The target is 60S ribosomal protein L22 from Candidatus Lokiarchaeota archaeon.

Target sequence: MSETKTITINIKASGTTSKWKDEYTNDLMRSISEMLPHVDVNRKGNELELTAPANFSNRTIKLRIKKFLHQKGLKDKFRPVSYRADDKIGYMVIEKKIIELSYY

Starting nanobody: QVQLQESGGGLVQAGGSLRLSCAASGNTSSVLNRGWYRQAPGKEREFVAAISFGGVTEYADSVKGRFTISRDNAKNTVYLQMNSLKPEDTAVYYCASALGTYWGQGTQVTVSS

All structures and binding outcomes described here are computed predictions, not measurements.

The first design is L32V/Y102L (numbering runs sequentially along each chain). In the starting nanobody, which is the initial reference, Leu32 in CDR1 rests against the target's helical Arg30 and Ser33, and Tyr102 in CDR3 hydrogen-bonds to target Asn42. This design is expected to be a much weaker binder. It cannot be placed reliably on the target. Valine may fall short of the helix, and leucine lacks tyrosine's hydroxyl, but the two effects cannot be separated.

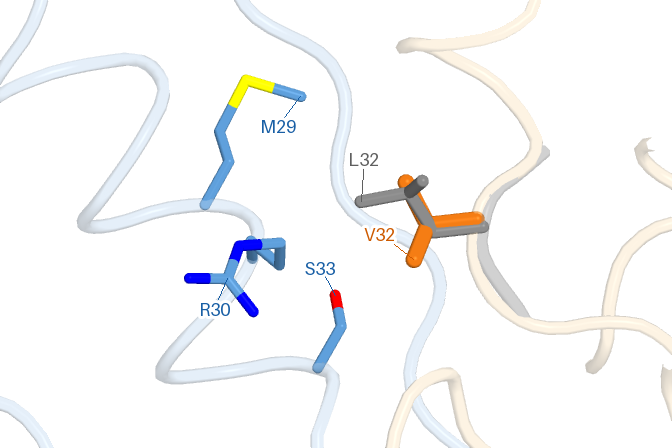
L32V beside target Met29, Arg30 and Ser33, with the old side chain in gray, the new one in orange and target residues in blue. The close-ups each come from a single predicted structure, whose polar contacts are dashed; only those that persist from model to model count as bonds in the text.

N33G removes a CDR1 side chain that touches target Ser33 and hydrogen-bonds to the target backbone at Leu36 and Val39. A much weaker binder is expected, and no dependable pose emerges. The asparagine amide probably anchors CDR1 to exposed backbone, which glycine has no side chain to do.

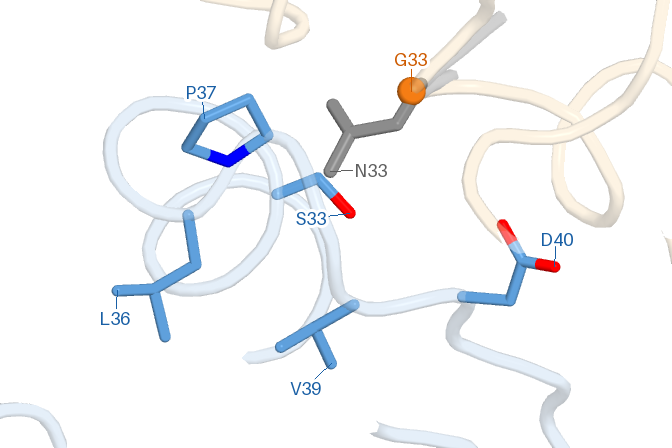
N33G with target Ser33, Leu36, Pro37, Val39 and Asp40.

E58N/S97N changes Glu58 in CDR2, which lies against target His38, and Ser97 in CDR3, which hydrogen-bonds to target Asp40. The result is expected to be a far weaker binder than the reference. Its placement is uncertain, so no contacts explain the loss, and either replacement could be responsible.

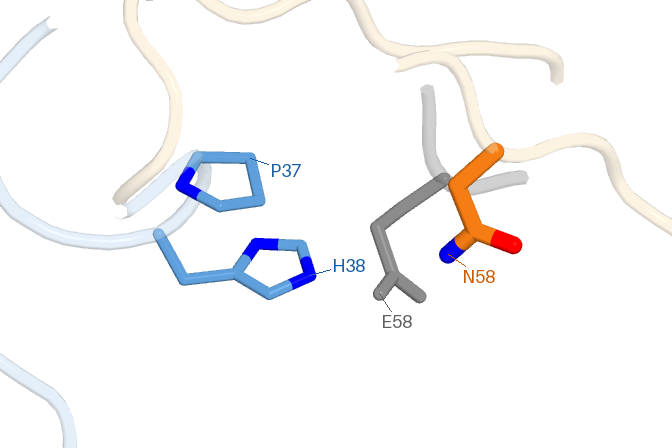
E58N near target Pro37 and His38.

S52R replaces a CDR2 serine that hydrogen-bonds to the backbone of target Glu34 and sits against target Pro37. The expectation is a much weaker binder, with no well-defined pose. Arginine is probably too large for a site so close to the target's backbone.

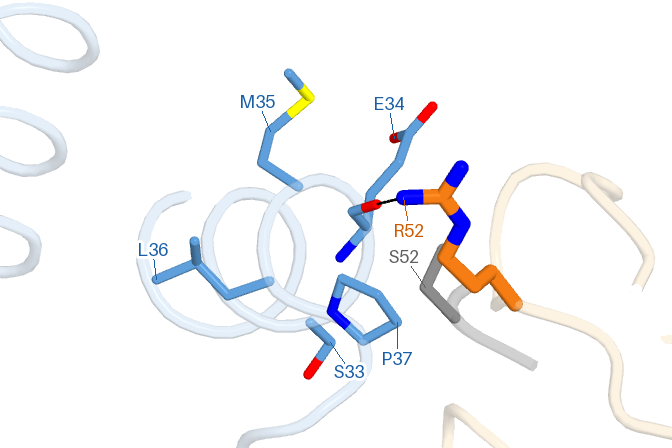
S52R alongside the target stretch from Ser33 to Pro37.

L99F alters CDR3, where Leu99 contacts target His38, Thr51 and Ala52 and hydrogen-bonds through its backbone to target Asp40. This design is expected to be a weaker binder. Its position on the target is unresolved, though a rigid ring may fit poorly between the target's loop and strand.

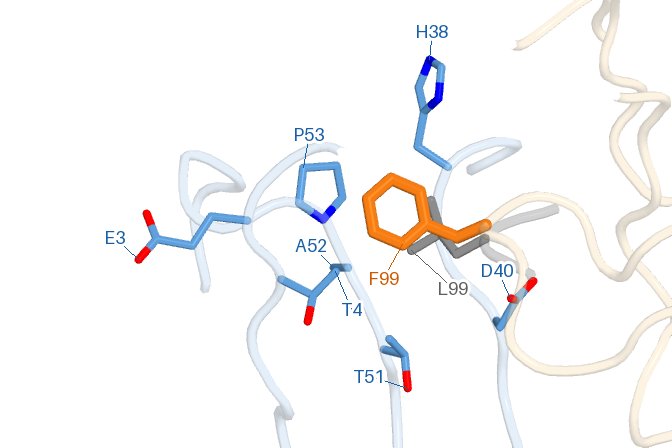
L99F among target residues including His38, Asp40, Thr51 and Ala52.

F53L changes a CDR2 residue that leans on target Arg30 and Ser33 and shares a backbone-to-backbone hydrogen bond with that serine. A stronger binder is expected, and it becomes the reference. Leu53 keeps those contacts and also reaches target Glu34, while binder Asn33 gains a hydrogen bond to the backbone of target Ser33. The smaller side chain may settle more easily against the helix.

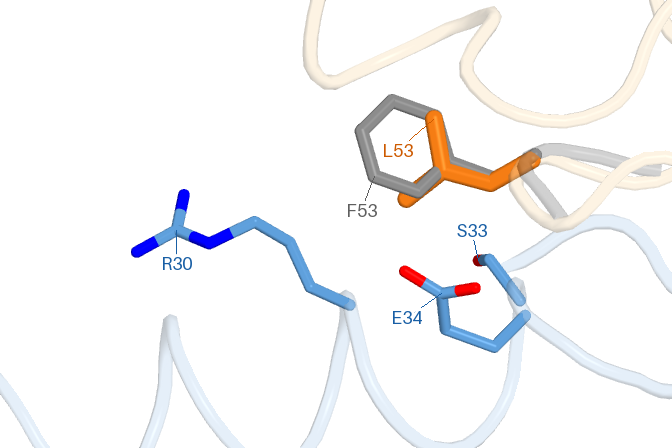
F53L against target Arg30, Ser33 and Glu34.

S30N, made with Leu53 in place, replaces a CDR1 serine that only grazes target Val41 and Asn42. It is expected to be about as strong a binder as the reference and is not carried forward. Asn30 brushes the same residues and target Arg43, which suggests a position too peripheral for this replacement to matter.

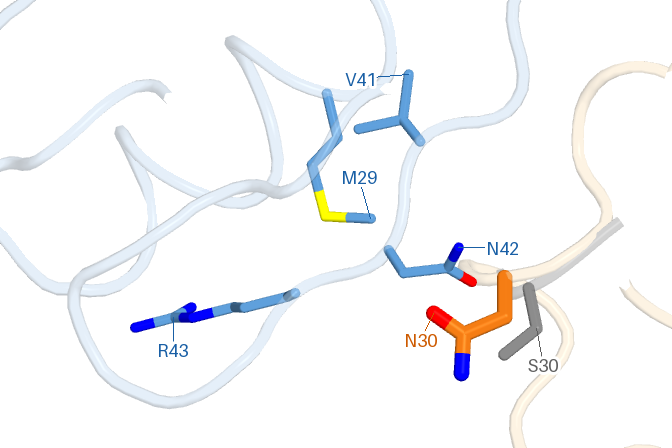
S30N near target Met29, Val41, Asn42 and Arg43.

S29D/L99Q changes Ser29 in CDR1, which lightly contacts target Met29 and Val41, and Leu99 in CDR3, which lies against target His38, Thr51 and Ala52. The pair is expected to give a stronger binder, so both replacements join the reference. Asp29 rests on target Met29 and forms a salt bridge with target Arg30. Gln99 retains leucine's contacts, packs against target Asp40 and adds a hydrogen bond to the backbone of target His38. Nearby, binder Ala98 now touches that histidine, while binder Thr101 loses its bond to target Asp40. Either new polar interaction could explain the gain.

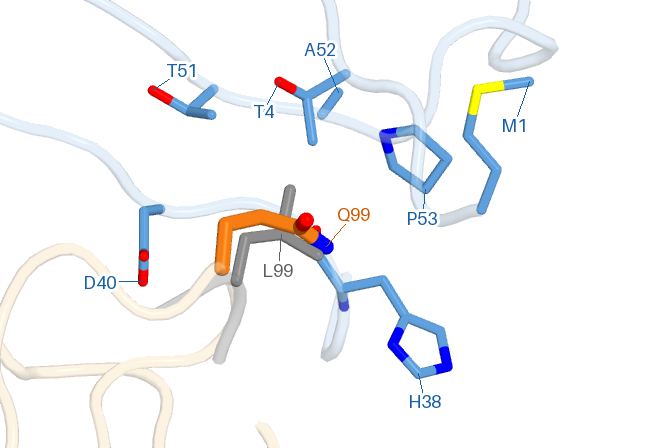
L99Q among target residues including His38, Asp40, Thr51 and Ala52.

Y102F removes the hydroxyl from CDR3's Tyr102, which in the current reference only skims target Asn42. An equally strong binder is expected, more or less, and tyrosine stays. Phe102 makes the same faint contact, so the hydroxyl appears to contribute little in this setting.

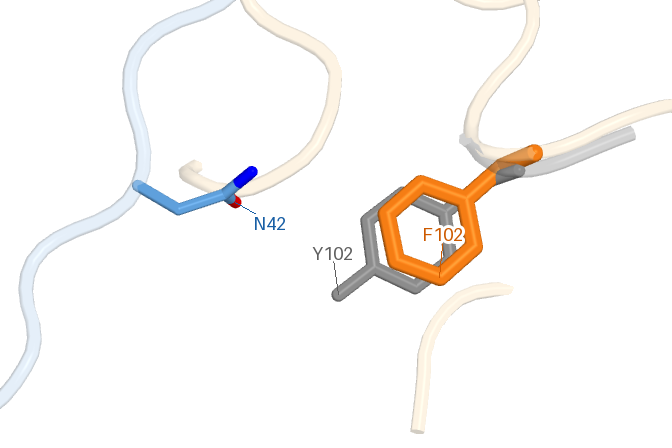
Y102F beside target Asn42.

G54R adds a side chain in CDR2, where Gly54 makes a backbone-to-backbone hydrogen bond with target Glu34. This is expected to be a much weaker binder. The contacts do not explain why: Arg54 keeps the bond and lies against target Glu34 and Met35, and binder Thr101 regains its bond to target Asp40. The loop may need a backbone shape that glycine adopts most easily.

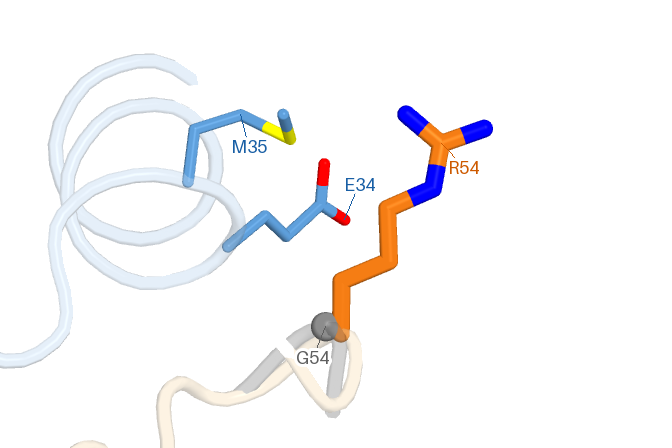
G54R with target Glu34 and Met35.

L32W enlarges the CDR1 leucine that meets target Arg30 and Ser33. The design is expected to be a weaker binder than the reference. Trp32 extends its contacts to target Met29, but binder Ser52 loses touch with target Met35. The bulky ring may shift the way the neighboring CDR2 sits on the helix.

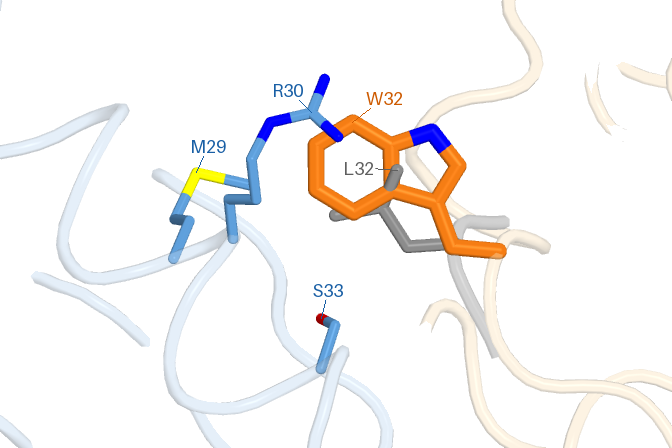
L32W against target Met29, Arg30 and Ser33.

N33E replaces the CDR1 asparagine, which now hydrogen-bonds to the target backbone at Ser33, Leu36 and Val39. A far weaker binder is expected, and it has no reliable placement. Glutamate is longer and negatively charged and, like glycine, offers no side-chain hydrogen-bond donor for the backbone carbonyls that probably line this site.

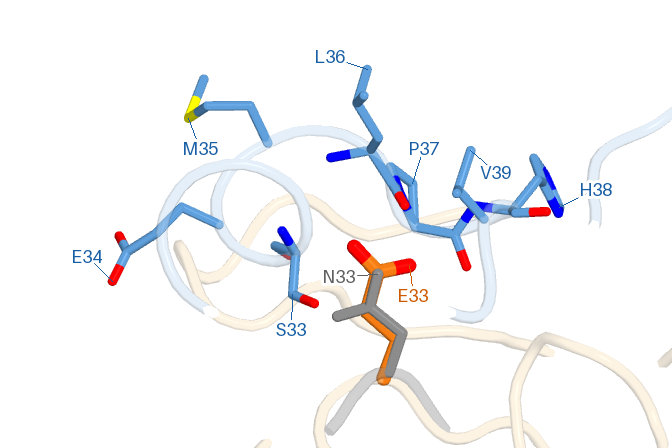
N33E laid onto the reference's pose, with target Ser33 through Val39.

G54E puts an acidic side chain on the CDR2 glycine whose backbone pairs with that of target Glu34. The expected result is a much weaker binder, without a trustworthy pose. Repulsion from target Glu34 may contribute, but since arginine also fares badly, the loss of glycine itself is the likelier shared cause.

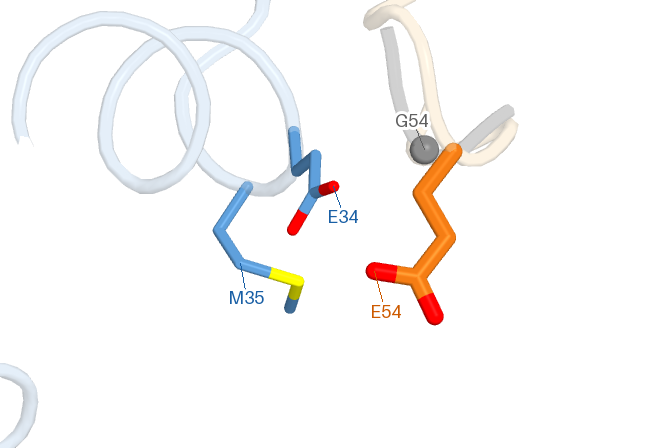
G54E with target Glu34 and Met35.

A98P changes a CDR3 alanine that touches target His38 and hydrogen-bonds through its backbone to target Asp40. This design is expected to be a stronger binder and takes over as the reference. Pro98 gives up that bond and nestles against target Pro37 and His38. Target Asp40 instead bonds to the backbones of binder Gly100 and Thr101 and to the Thr101 side chain, while binder Asn33 loses its bond to the backbone of target Ser33. Proline probably holds CDR3 in a shape that wraps the aspartate well.

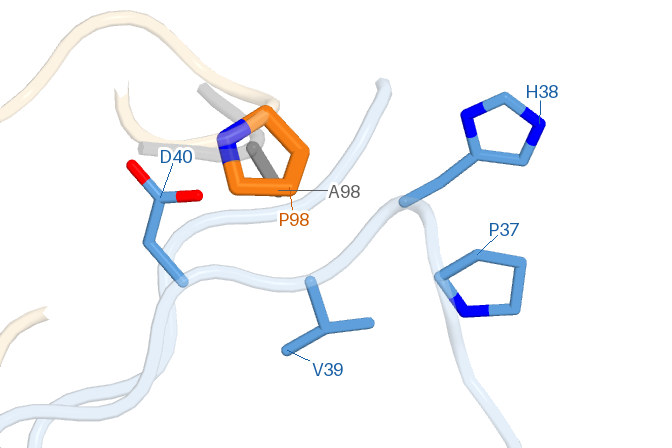
A98P beside target Pro37, His38, Val39 and Asp40.

Q99N shortens the CDR3 glutamine, which contacts target His38, Asp40, Thr51, Ala52 and Pro53 and hydrogen-bonds to the histidine's backbone. It is expected to be a much weaker binder. Asn99 keeps that bond, adds bonds to target Asp40 and the Thr51 backbone, and touches target Thr4, but no longer packs against His38, Ala52 or Pro53. Binder Gly100 and Thr101 lose their backbone bonds to target Asp40, and binder Tyr102 loses a bond to target Asn42. The shorter side chain seems to make its new bonds at the expense of the rest of the loop.

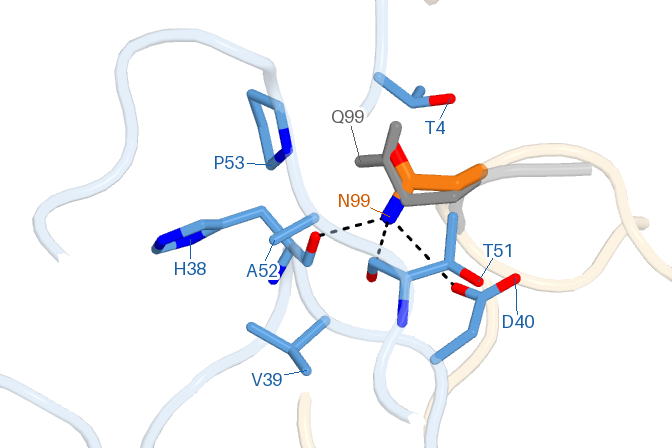
Q99N among target residues including Thr4, His38, Asp40 and Thr51.

Q99L restores the starting leucine in place of the same glutamine, which spans target His38 and Pro53. Here a far weaker binder is expected. Leu99 retains most of the packing but loses target Pro53 and the bond to the His38 backbone, and binder Gly100 no longer bonds to target Asp40. Together with Q99N, this suggests that both glutamine's reach and its amide matter, at least next to Pro98.

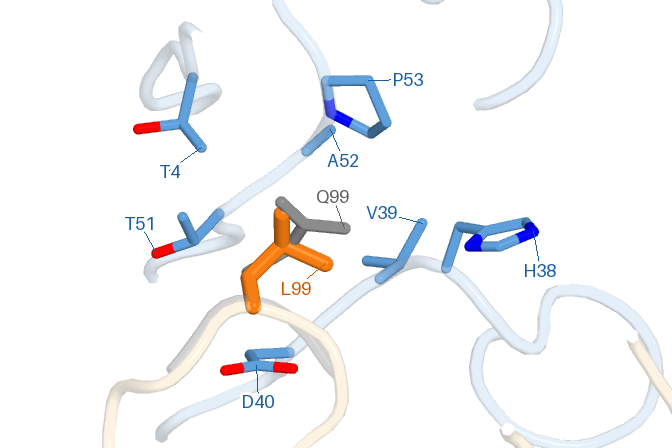
Q99L among target residues including His38, Asp40, Ala52 and Pro53.

N33D/V56A changes Asn33 in CDR1, bonded to the target backbone at Leu36 and Val39, and Val56 in CDR2, which covers target Met35 and Pro37. The combination is expected to be a much weaker binder, and its pose is uncertain. Aspartate lacks asparagine's donor group, in keeping with the other replacements at this position, but trimming the valine could also cost hydrophobic contact.

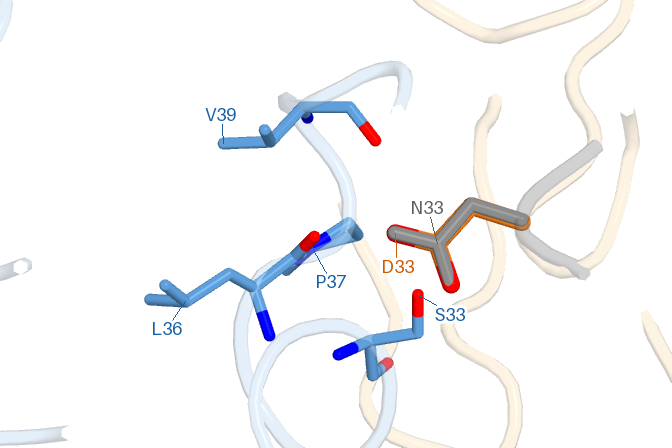
N33D with target Ser33, Leu36, Pro37 and Val39.

The best design overall carries S29D/F53L/A98P/L99Q. It is expected to be a much stronger binder than the starting nanobody, and its interface is predicted with confidence.

Final sequence: QVQLQESGGGLVQAGGSLRLSCAASGNTDSVLNRGWYRQAPGKEREFVAAISLGGVTEYADSVKGRFTISRDNAKNTVYLQMNSLKPEDTAVYYCASPQGTYWGQGTQVTVSS

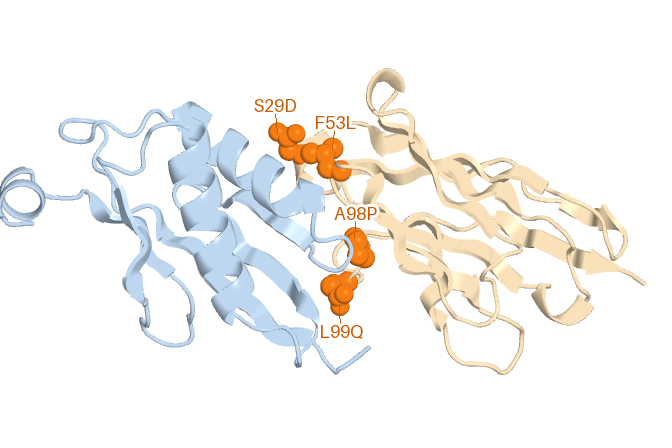
The final complex, with the target in pale blue, the binder in pale orange and the side chains that differ from the start as orange spheres.

The predictions favor a binder that hydrogen-bonds to the target's exposed backbone from Ser33 to Val39 and surrounds target Asp40 with donors. Along the backbone, that means asparagine at binder position 33, a small polar serine at 52 and glycine at 54. Around the aspartate, it means proline at 98 and the long amide of glutamine at 99, with binder Ser97, Gly100 and Thr101 supplying further bonds. Medium-sized leucines at 32 and 53 suit the target helix. Binder Asp29 offers a complementary charge to target Arg30, although its contribution is never isolated, and positions 30 and 102 tolerate the conservative replacements tried.

The predictions disfavor aromatic side chains at binder positions 32, 53 and 99, arginine at 52, either charge at 54, loss of the amide at 33, and a shorter or nonpolar side chain at 99. Extra contacts at one residue are not expected to make a stronger binder if they disturb the fit of the surrounding loops.